# Designing a minibinder against a Nitrosospira DUF3293 protein

The target is a DUF3293 domain-containing protein from an unclassified Nitrosospira.

Target sequence: MAKSEVSDDLIAAYRAAAYRIKPGLEPGCDAIILRVGHYSEPLSRLFAASGHQCAAFITACNPFSMPQSDEQNVAASARLYDKLNRQLGNAGRIREGEGCDPAGAWPGEKSFLALGLDLETSRALGGEFGQNAIVWADADAIPRLVLLR

Starting binder: SEKDELQREIIKYFQLIFKYRKKMSKKQRKRLIEVMQKINAFQGLSARYLRKYASLMKRLARAAKARDSREIDRVLRELEDLYREIKAEAERQ

Backbone model:
């Protein structure tokens, strides 16, 4: 079996992390916390309300997990948002979020929840931005960790 | 290439430091992230600078594993010195 280039400790941190989606301004757009391997009732309701049957949680920050400047992360996040907006055709399918270290020992990373983004496209975008992994859920609303490396 | 190999080493040692992150103080972790952000902002670092960076990251991984707070602080200072050296050279060009 091929070994991942990502350390077991980093993978474990990704699995244990909180993937937070910020509240929206609209009624019923409460904050959502996704956890890998755990059914998300709020995400399931979002699918039902929107008619979408999958979602991706993706960051452009810190390629290969290596800290880069805040200015570079802001620029990369803007590029990812722009690509998501073009891919999805509707900014309402994109919500801002943050991936949070379960130990609280490392800074969170600005991220996006993208409704209706299929797994293949999600993998390609994550890879384009040098990410070790993305989080993706199908219609069962159970987020899974997808290693890109 | 040698530069590519050195970059992979730096990433490898960072992942080891991440493994031991709780063995460093919050101040030490913040200091590390800040200096790495500064060094990593430079594009096209010479092999000489990359070798020094990799060597310091290796020392830091060992110091963190050993919970050697004084050695962690020494390595963090040397990383900050490396940044200043890189910055000074960049300004001369």
């Amino acid at each position: 079996m091929a070994k991942s280039e990502v350390s077991d400790d980093l993978i474990a941190a990704y699995r244990a992390a909180a993937y937070r989606i910020k509240p929206g301004l609209e009624p019923g757009c409460d904050a959502i916390i996704l956890r890998v391997g755990h059914y998300s009732e709020p995400l399931s309701r979002l699918f039902a309300a929107s008619g979408h049957q999958c979602a991706a949680f993706i960051t452009a920050c810190n390629p290969f997990s290596m800290p880069q400047s805040d200015e570079q992360n802001v620029a990369a996040s803007a590029r990812l948002y722009d690509k998501l907006n073009r891919q999805l055709g509707n900014a309402g399918r994109i919500r801002e979020g943050e991936g949070c270290d379960p130990a609280g020992a490392w800074p969170g990373e600005k991220s996006f929840l993208a409704l209706g983004l299929d797994l293949e496209t999600s993998r390609a975008l994550g890879g384009e931005f040098g990410q070790n992994a993305i989080v993706w859920a199908d219609a069962d609303a159970i987020p899974r960790l997808v290693l890109l490396r | 290439s040698e530069k590519d190999e050195l970059q992979r080493e730096i990433i490898k040692y960072f992942q080891l430091i991440f493994k031991y992150r709780k063995k460093m103080s919050k101040k030490q972790r913040k200091r590390l992230i800040e200096v790495m952000q500064k060094i990593n902002a430079f594009q096209g670092l010479s092999a000489r600078y990359l070798r020094k960076y990799a060597s310091l990251m290796k020392r830091l991984a060992r110091a963190a594993k050993a919970r050697d707070s004084r050695e962690i602080d020494r390595v963090l200072r040397e990383l900050e010195d490396l940044y200043r050296e890189i910055k000074a050279e960049a300004e001369r060009q």

All structures here are computer models, and the effects on binding are predicted from them rather than measured.

## The binder's two helices

Do p.Phe14Leu, p.Gln15Tyr, p.Lys22Asp and p.Asn40Phe together help, hurt or leave binding unchanged? They are predicted to hurt badly, so the starting binder remains the template, the best design so far and the base for the next.

In the template's helix 1, Phe14 rests against the target's Ser65, Met66, Pro67 and Trp106, Gln15 hydrogen-bonds to target Ser7, and Lys22 grazes target Ala103. In helix 2, Asn40 hydrogen-bonds to the backbone of target Pro67. The mutant cannot be placed reliably, and no single mutation can be blamed.

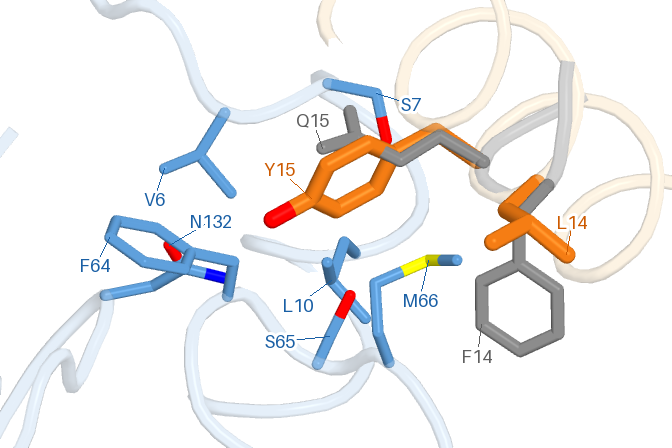
Binder p.Gln15Tyr and p.Phe14Leu are overlaid on the template's pose near target Ser7, Leu10 and Met66, with old side chains gray, new ones orange and target residues blue. Dashes in these pictures mark polar contacts in a single prediction; only those that persist from model to model count as bonds in the text.

Is there a gain, a loss or no change from p.Phe18Leu, p.Leu32Ile, p.Met36Ala and p.Ala41Met? The prediction is a large loss, and the template stays.

Binder Phe18, in helix 1, meets the target's Leu10, Ala13 and Trp106, while binder Met36, in helix 2, lies against target Met66 and Pro67. Binder Leu32 and Ala41 make only glancing contact. Shrinking both Phe18 and Met36 may strip away hydrophobic packing, but no dependable model of the complex emerges to show it.

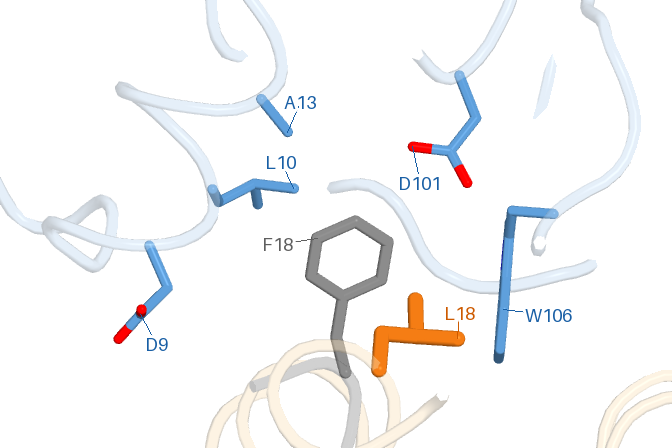
Binder p.Phe18Leu is overlaid on the template's pose beside target Leu10, Ala13 and Trp106.

## The binder's glutamines at the interface

True or false: would p.Gln15Leu alone cost the binder some of its binding? True, and the predicted loss is large.

Binder Gln15 contacts target Ser7 and Leu10, and hydrogen-bonds to both the side chain and backbone of Ser7. Leucine has no polar group and keeps only Leu10. Elsewhere, binder Ile11 loses target Phe64 and binder Gln37 loses its bond to target Asp70, although binder Ile33 gains target Pro67. The glutamine's amide seems to help seat helix 1, and it stays in the template.

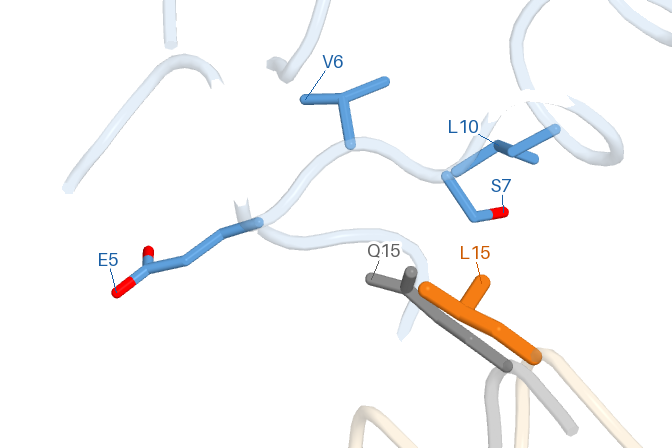
Binder p.Gln15Leu is shown with target Glu5, Val6, Ser7 and Leu10.

How would you rate p.Gln37Met in helix 2: helpful, harmful or neutral? It is plainly harmful in the prediction, and is set aside.

Methionine covers the same target residues as glutamine, Pro67, Gln68 and Ser69, and binder Ile33 again picks up Pro67. However, the hydrogen bonds to target Asp70 and the Gln68 backbone disappear. A similar shape apparently cannot replace the amide against this polar loop.

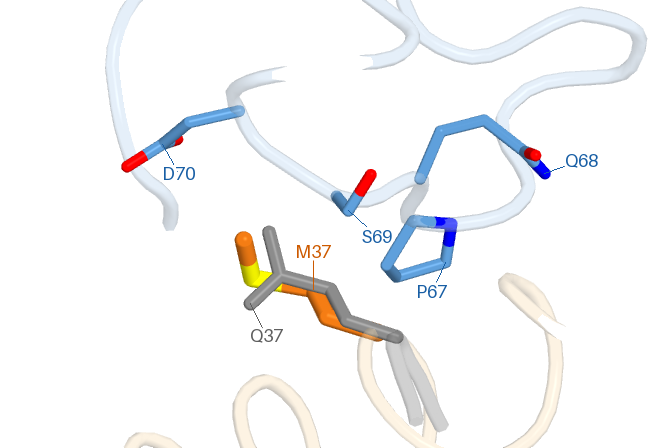
Binder p.Gln37Met is shown beside target Pro67, Gln68, Ser69 and Asp70.

## Around the target's Leu10 and Trp106

Does p.Phe18Ile bring a gain, a loss or no change? It brings a large predicted loss.

The binder now has no trustworthy placement. Isoleucine is hydrophobic, but shorter than phenylalanine and branched near the backbone. Spanning the target's Leu10, Ala13 and Trp106 probably takes the reach and flat face of the ring.

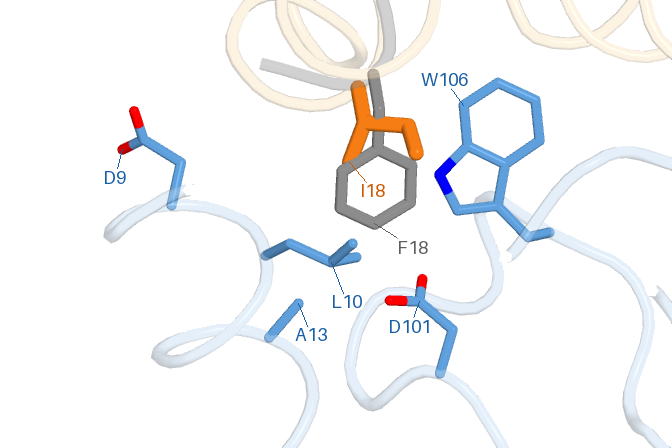
Binder p.Phe18Ile is shown among target Leu10, Ala13 and Trp106.

Is it true that p.Phe18Asp would weaken binding? It is, and the computed loss is severe.

Again the complex is too uncertain to read. Aspartate removes the same ring and offers a small, charged group to a nonpolar patch near the target's acidic Asp9 and Asp101. Since isoleucine also fares badly, the missing ring may be explanation enough.

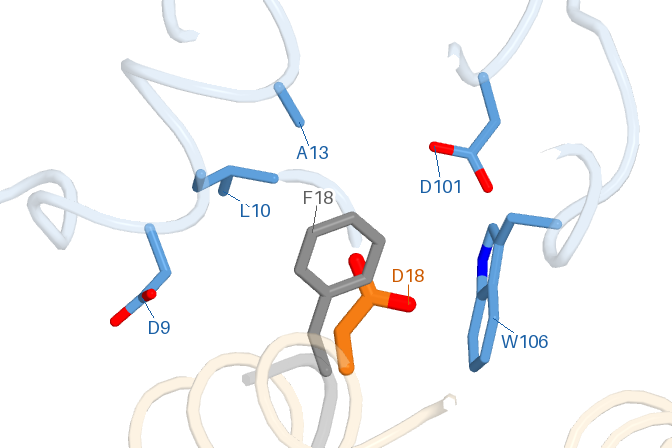
Binder p.Phe18Asp is overlaid on the template's pose near target Asp9, Leu10, Asp101 and Trp106.

Does pairing p.Phe18Leu with p.Lys19Arg help, hurt or do neither? It is predicted to hurt greatly.

Binder Lys19 lies against target Asp9, and arginine preserves its positive charge, yet the model finds no convincing arrangement. The earlier results make the loss of binder Phe18 the likelier cause, although this pair does not isolate it.

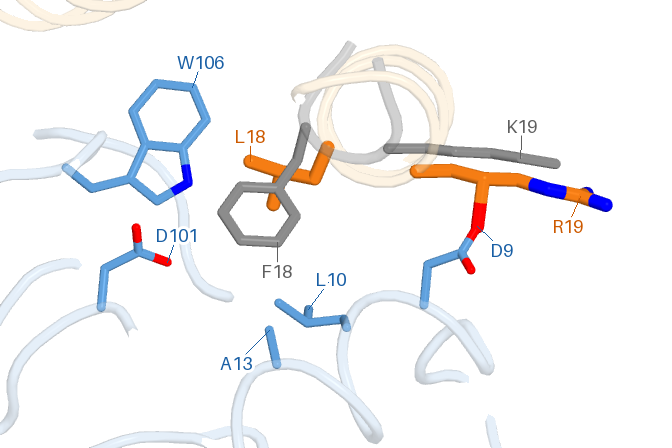
Binder p.Phe18Leu and p.Lys19Arg are shown near target Asp9, Leu10 and Trp106.

Gain, loss or no change from p.Gln15Lys? A loss is predicted, and a large one.

No reliable contacts can be assigned. Lysine is polar, but it is charged and can only donate hydrogen bonds, whereas glutamine both donates and accepts. Taken with the leucine result, this suggests that the site by target Ser7 prefers a neutral amide.

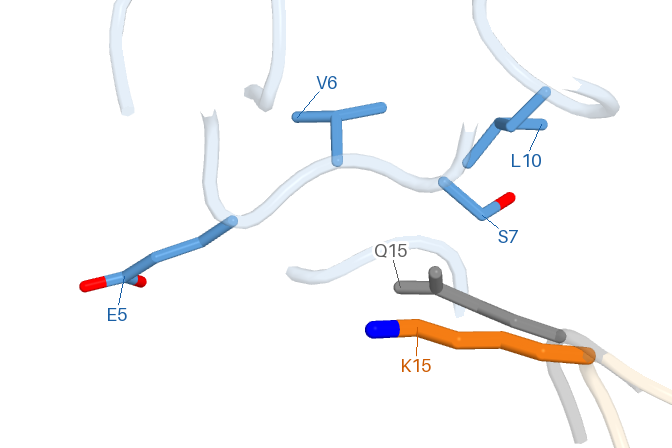
Binder p.Gln15Lys is shown beside target Glu5, Ser7 and Leu10.

True or false: would p.Leu32Lys, in helix 2, give up binding? True, and heavily so in the prediction. The template is still the starting binder.

Binder Leu32 only brushes target Trp106, so its contacts do not explain why the mutant has no credible placement. Perhaps the leucine supports the binder's own fold, which a charge would disturb.

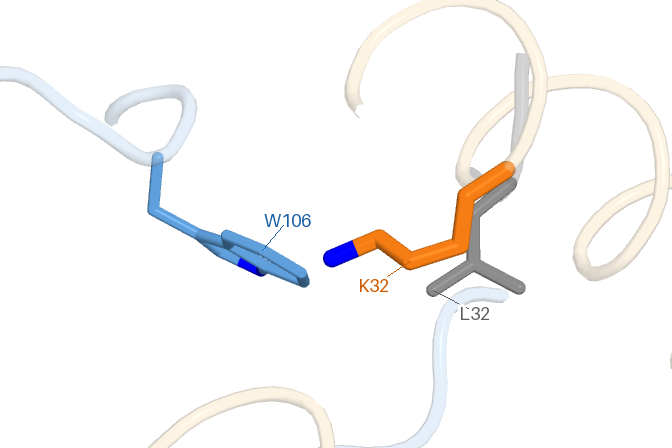
Binder p.Leu32Lys is overlaid on the template's pose near target Trp106.

## Helix 2 and the target's loops

Would you call p.Gln37Arg with p.Asn40Phe helpful, harmful or neutral? The pair is predicted to be plainly harmful and is not kept.

Binder Arg37 retains the glutamine's packing and its bond to the target's Gln68 backbone, and forms a salt bridge with target Asp70. Binder Lys19 gains another with target Asp9. Binder Phe40 reaches target Gln68 and Gln72 but gives up the asparagine's hydrogen bond to the Pro67 backbone. That bond may matter more than the added salt bridges, though the two mutations cannot be separated.

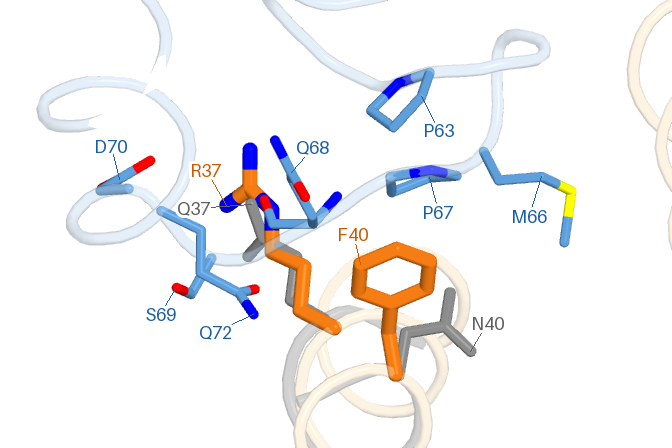
Binder p.Gln37Arg and p.Asn40Phe are shown along target Pro67, Gln68, Asp70 and Gln72.

Should you expect a gain, a loss or no change from p.Arg29Trp? A large gain is predicted, and this design becomes the template.

Binder Arg29 contacts target Ala105 and Trp106 and hydrogen-bonds to the Ala105 backbone. Tryptophan keeps both interactions with Ala105 but leaves Trp106. Its rigid ring, which carries a hydrogen-bond donor, may suit this loop better than a flexible, charged chain.

The surroundings also shift. Binder Phe18 gains target Asp9, binder Ile33 gains target Pro67, and the backbone of binder Asn40 bonds to target Gln72. Meanwhile, binder Arg21 loses target Ala105, Trp106 and its salt bridge with Asp101. The benefit may therefore come partly from how the whole binder settles.

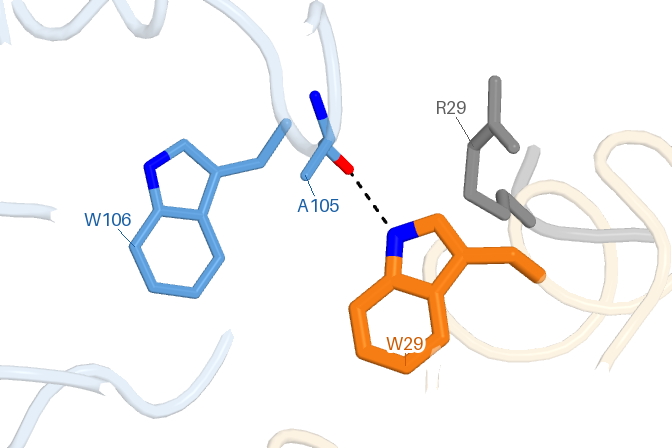
Binder p.Arg29Trp is shown with target Ala105 and Trp106.

## Along helix 1 and the edges of the interface

Is it true that p.Phe18Pro with p.Arg21Val would cost binding? Yes, the modelled loss is large, and the Trp29 template stands.

Binder Arg21 no longer has a lasting target contact, so suspicion falls on position 18. Proline removes the ring and tends to break helices, either of which could explain why the binder cannot be positioned with confidence.

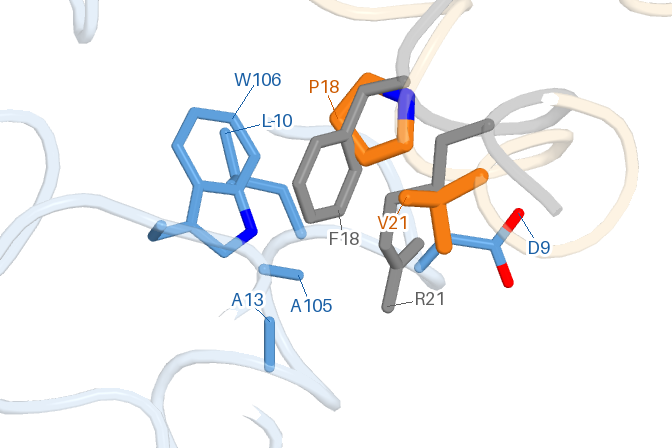
Binder p.Phe18Pro and p.Arg21Val are shown near target Leu10, Ala13, Ala105 and Trp106.

How do p.Arg8Asp, p.Lys12Asn, p.Ala41Ser and p.Gln43Glu rate as a group? They plainly help in the prediction, and all enter the template.

Binder Arg8 and Lys12, in helix 1, have no stable target partners. In their place, Asp8 grazes target Lys3 and Asn12 hydrogen-bonds to target Ser4. Binder Ser41 and the loop residue Glu43 stay in faint contact with target Gln72, as their predecessors do. Less positive charge near target Lys3 may help, but the credit belongs to the set.

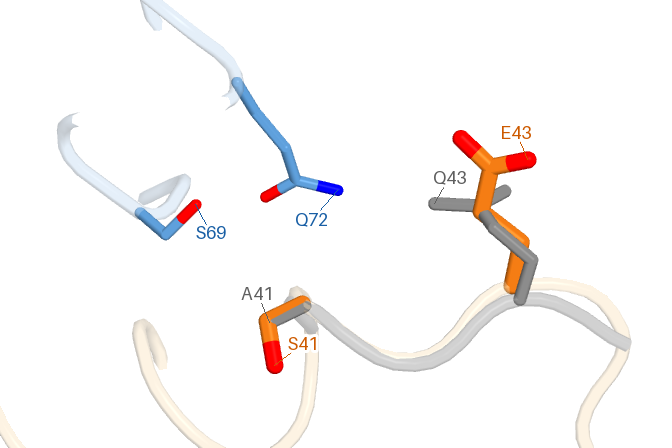
Binder p.Ala41Ser and p.Gln43Glu are shown near target Ser69 and Gln72.

Do p.Asp4Tyr, p.Ile11Leu, p.Phe14Met and p.Phe18Tyr yield a gain, a loss or no change? They yield a large computed loss, and none is retained.

Binder Asp4 has no consistent target contact, but binder Ile11 sits against target Phe64 and Met66, and the two phenylalanines both contact target Trp106. The mutant has no dependable placement. Even conservative swaps may spoil a close fit when combined, though this design cannot say whether tyrosine alone would be tolerated.

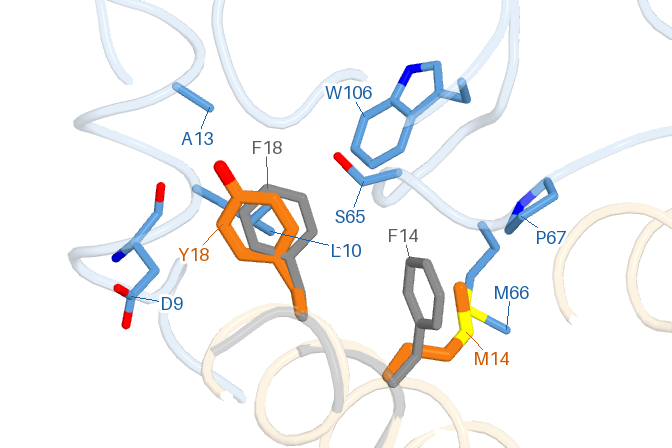
Binder p.Phe18Tyr and p.Phe14Met are overlaid on the template's pose near target Leu10, Met66, Pro67 and Trp106.

True or false: would p.Ile10Leu with p.Asn12Glu sacrifice binding? False; the prediction plainly improves, and both join the template.

Binder Leu10 skims target Met66, just as isoleucine does. Binder Glu12 lies against target Ser4 without the asparagine's hydrogen bond, and binder Gln15 loses its bond to the target's Ser7 backbone. These contacts do not account for the gain. Leucine and glutamate both favor helices more than the residues they replace, so a steadier helix 1 is one possibility.

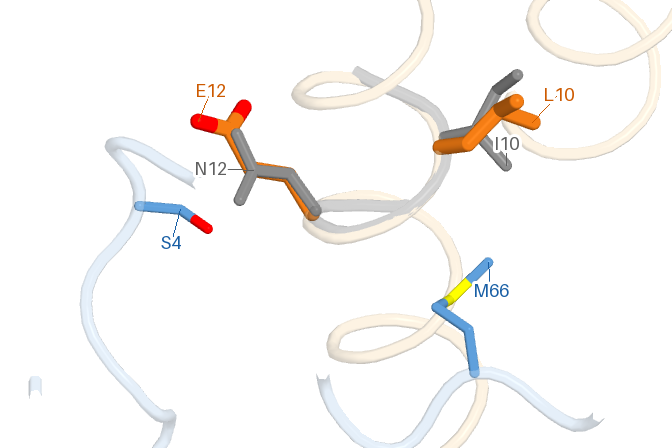
Binder p.Asn12Glu and p.Ile10Leu are shown with target Ser4 and Met66.

Do p.Phe14Ile, p.Lys19Ala, p.Arg21Gln and p.Asn40Lys help, hurt or make no difference? They are predicted to hurt badly, and the template is unchanged.

The binder moves to a different pose. Its residue 14 leaves target Met66, Pro67 and Trp106 for Ala139 and Asp140. Binder Lys40 trades the hydrogen bonds to target Pro67 and Gln72 for salt bridges with Asp138 and Asp140 and contact with Ile142. Binder Ala19 loses target Asp9, and position 21 remains unengaged. The new salt bridges apparently do not repay the loss of the original fit.

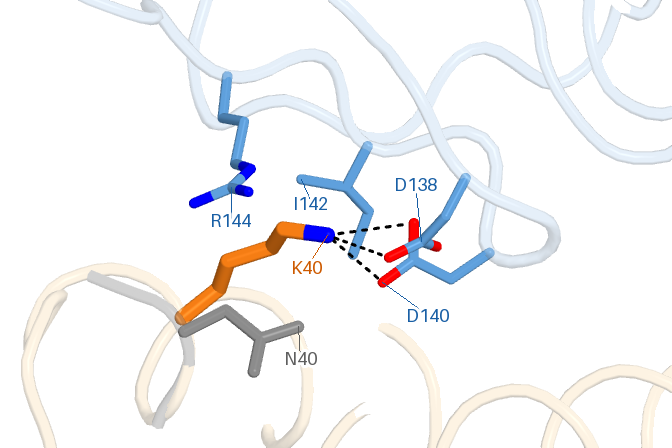
Binder p.Asn40Lys is shown near target Asp138, Asp140, Ile142 and Arg144, with the old binder overlaid on the new pose.

## What the target wants from a binder

The best design carries p.Arg8Asp, p.Ile10Leu, p.Lys12Glu, p.Arg29Trp, p.Ala41Ser and p.Gln43Glu. It is predicted to bind far better than the starting binder, with a confidently modelled interface.

Final binder: SEKDELQDELIEYFQLIFKYRKKMSKKQWKRLIEVMQKINSFEGLSARYLRKYASLMKRLARAAKARDSREIDRVLRELEDLYREIKAEAERQ

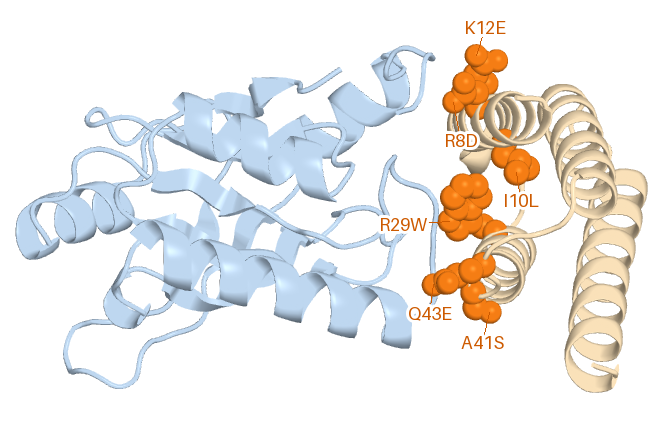
The final complex shows the target in pale blue and the binder in pale orange, with side chains that differ from the start as orange spheres.

The predictions favor a hydrophobic center. Binder Phe18 spans the target's Leu10, Ala13 and Trp106, while binder Ile11, Phe14, Ile33 and Met36 cover its Phe64, Met66 and Pro67. Of these, Phe18 is the best supported by single mutations. Beside them, tryptophan at binder position 29, against target Ala105, gives the clearest predicted gain.

Around this center, the models prefer neutral amides that bond to the target's backbone: in the final design, binder Gln15 to Glu5, Gln37 to Gln68, and Asn40 to Pro67. Acidic residues at binder positions 8 and 12 appear to suit the edge by target Lys3 and Ser4, although neither is tested alone.

The predictions argue against shrinking binder Phe18, replacing Gln15 with leucine or lysine, removing the amide at 37, or putting lysine at 32. They also give no reason to trade a backbone hydrogen bond or a well-seated ring for extra salt bridges.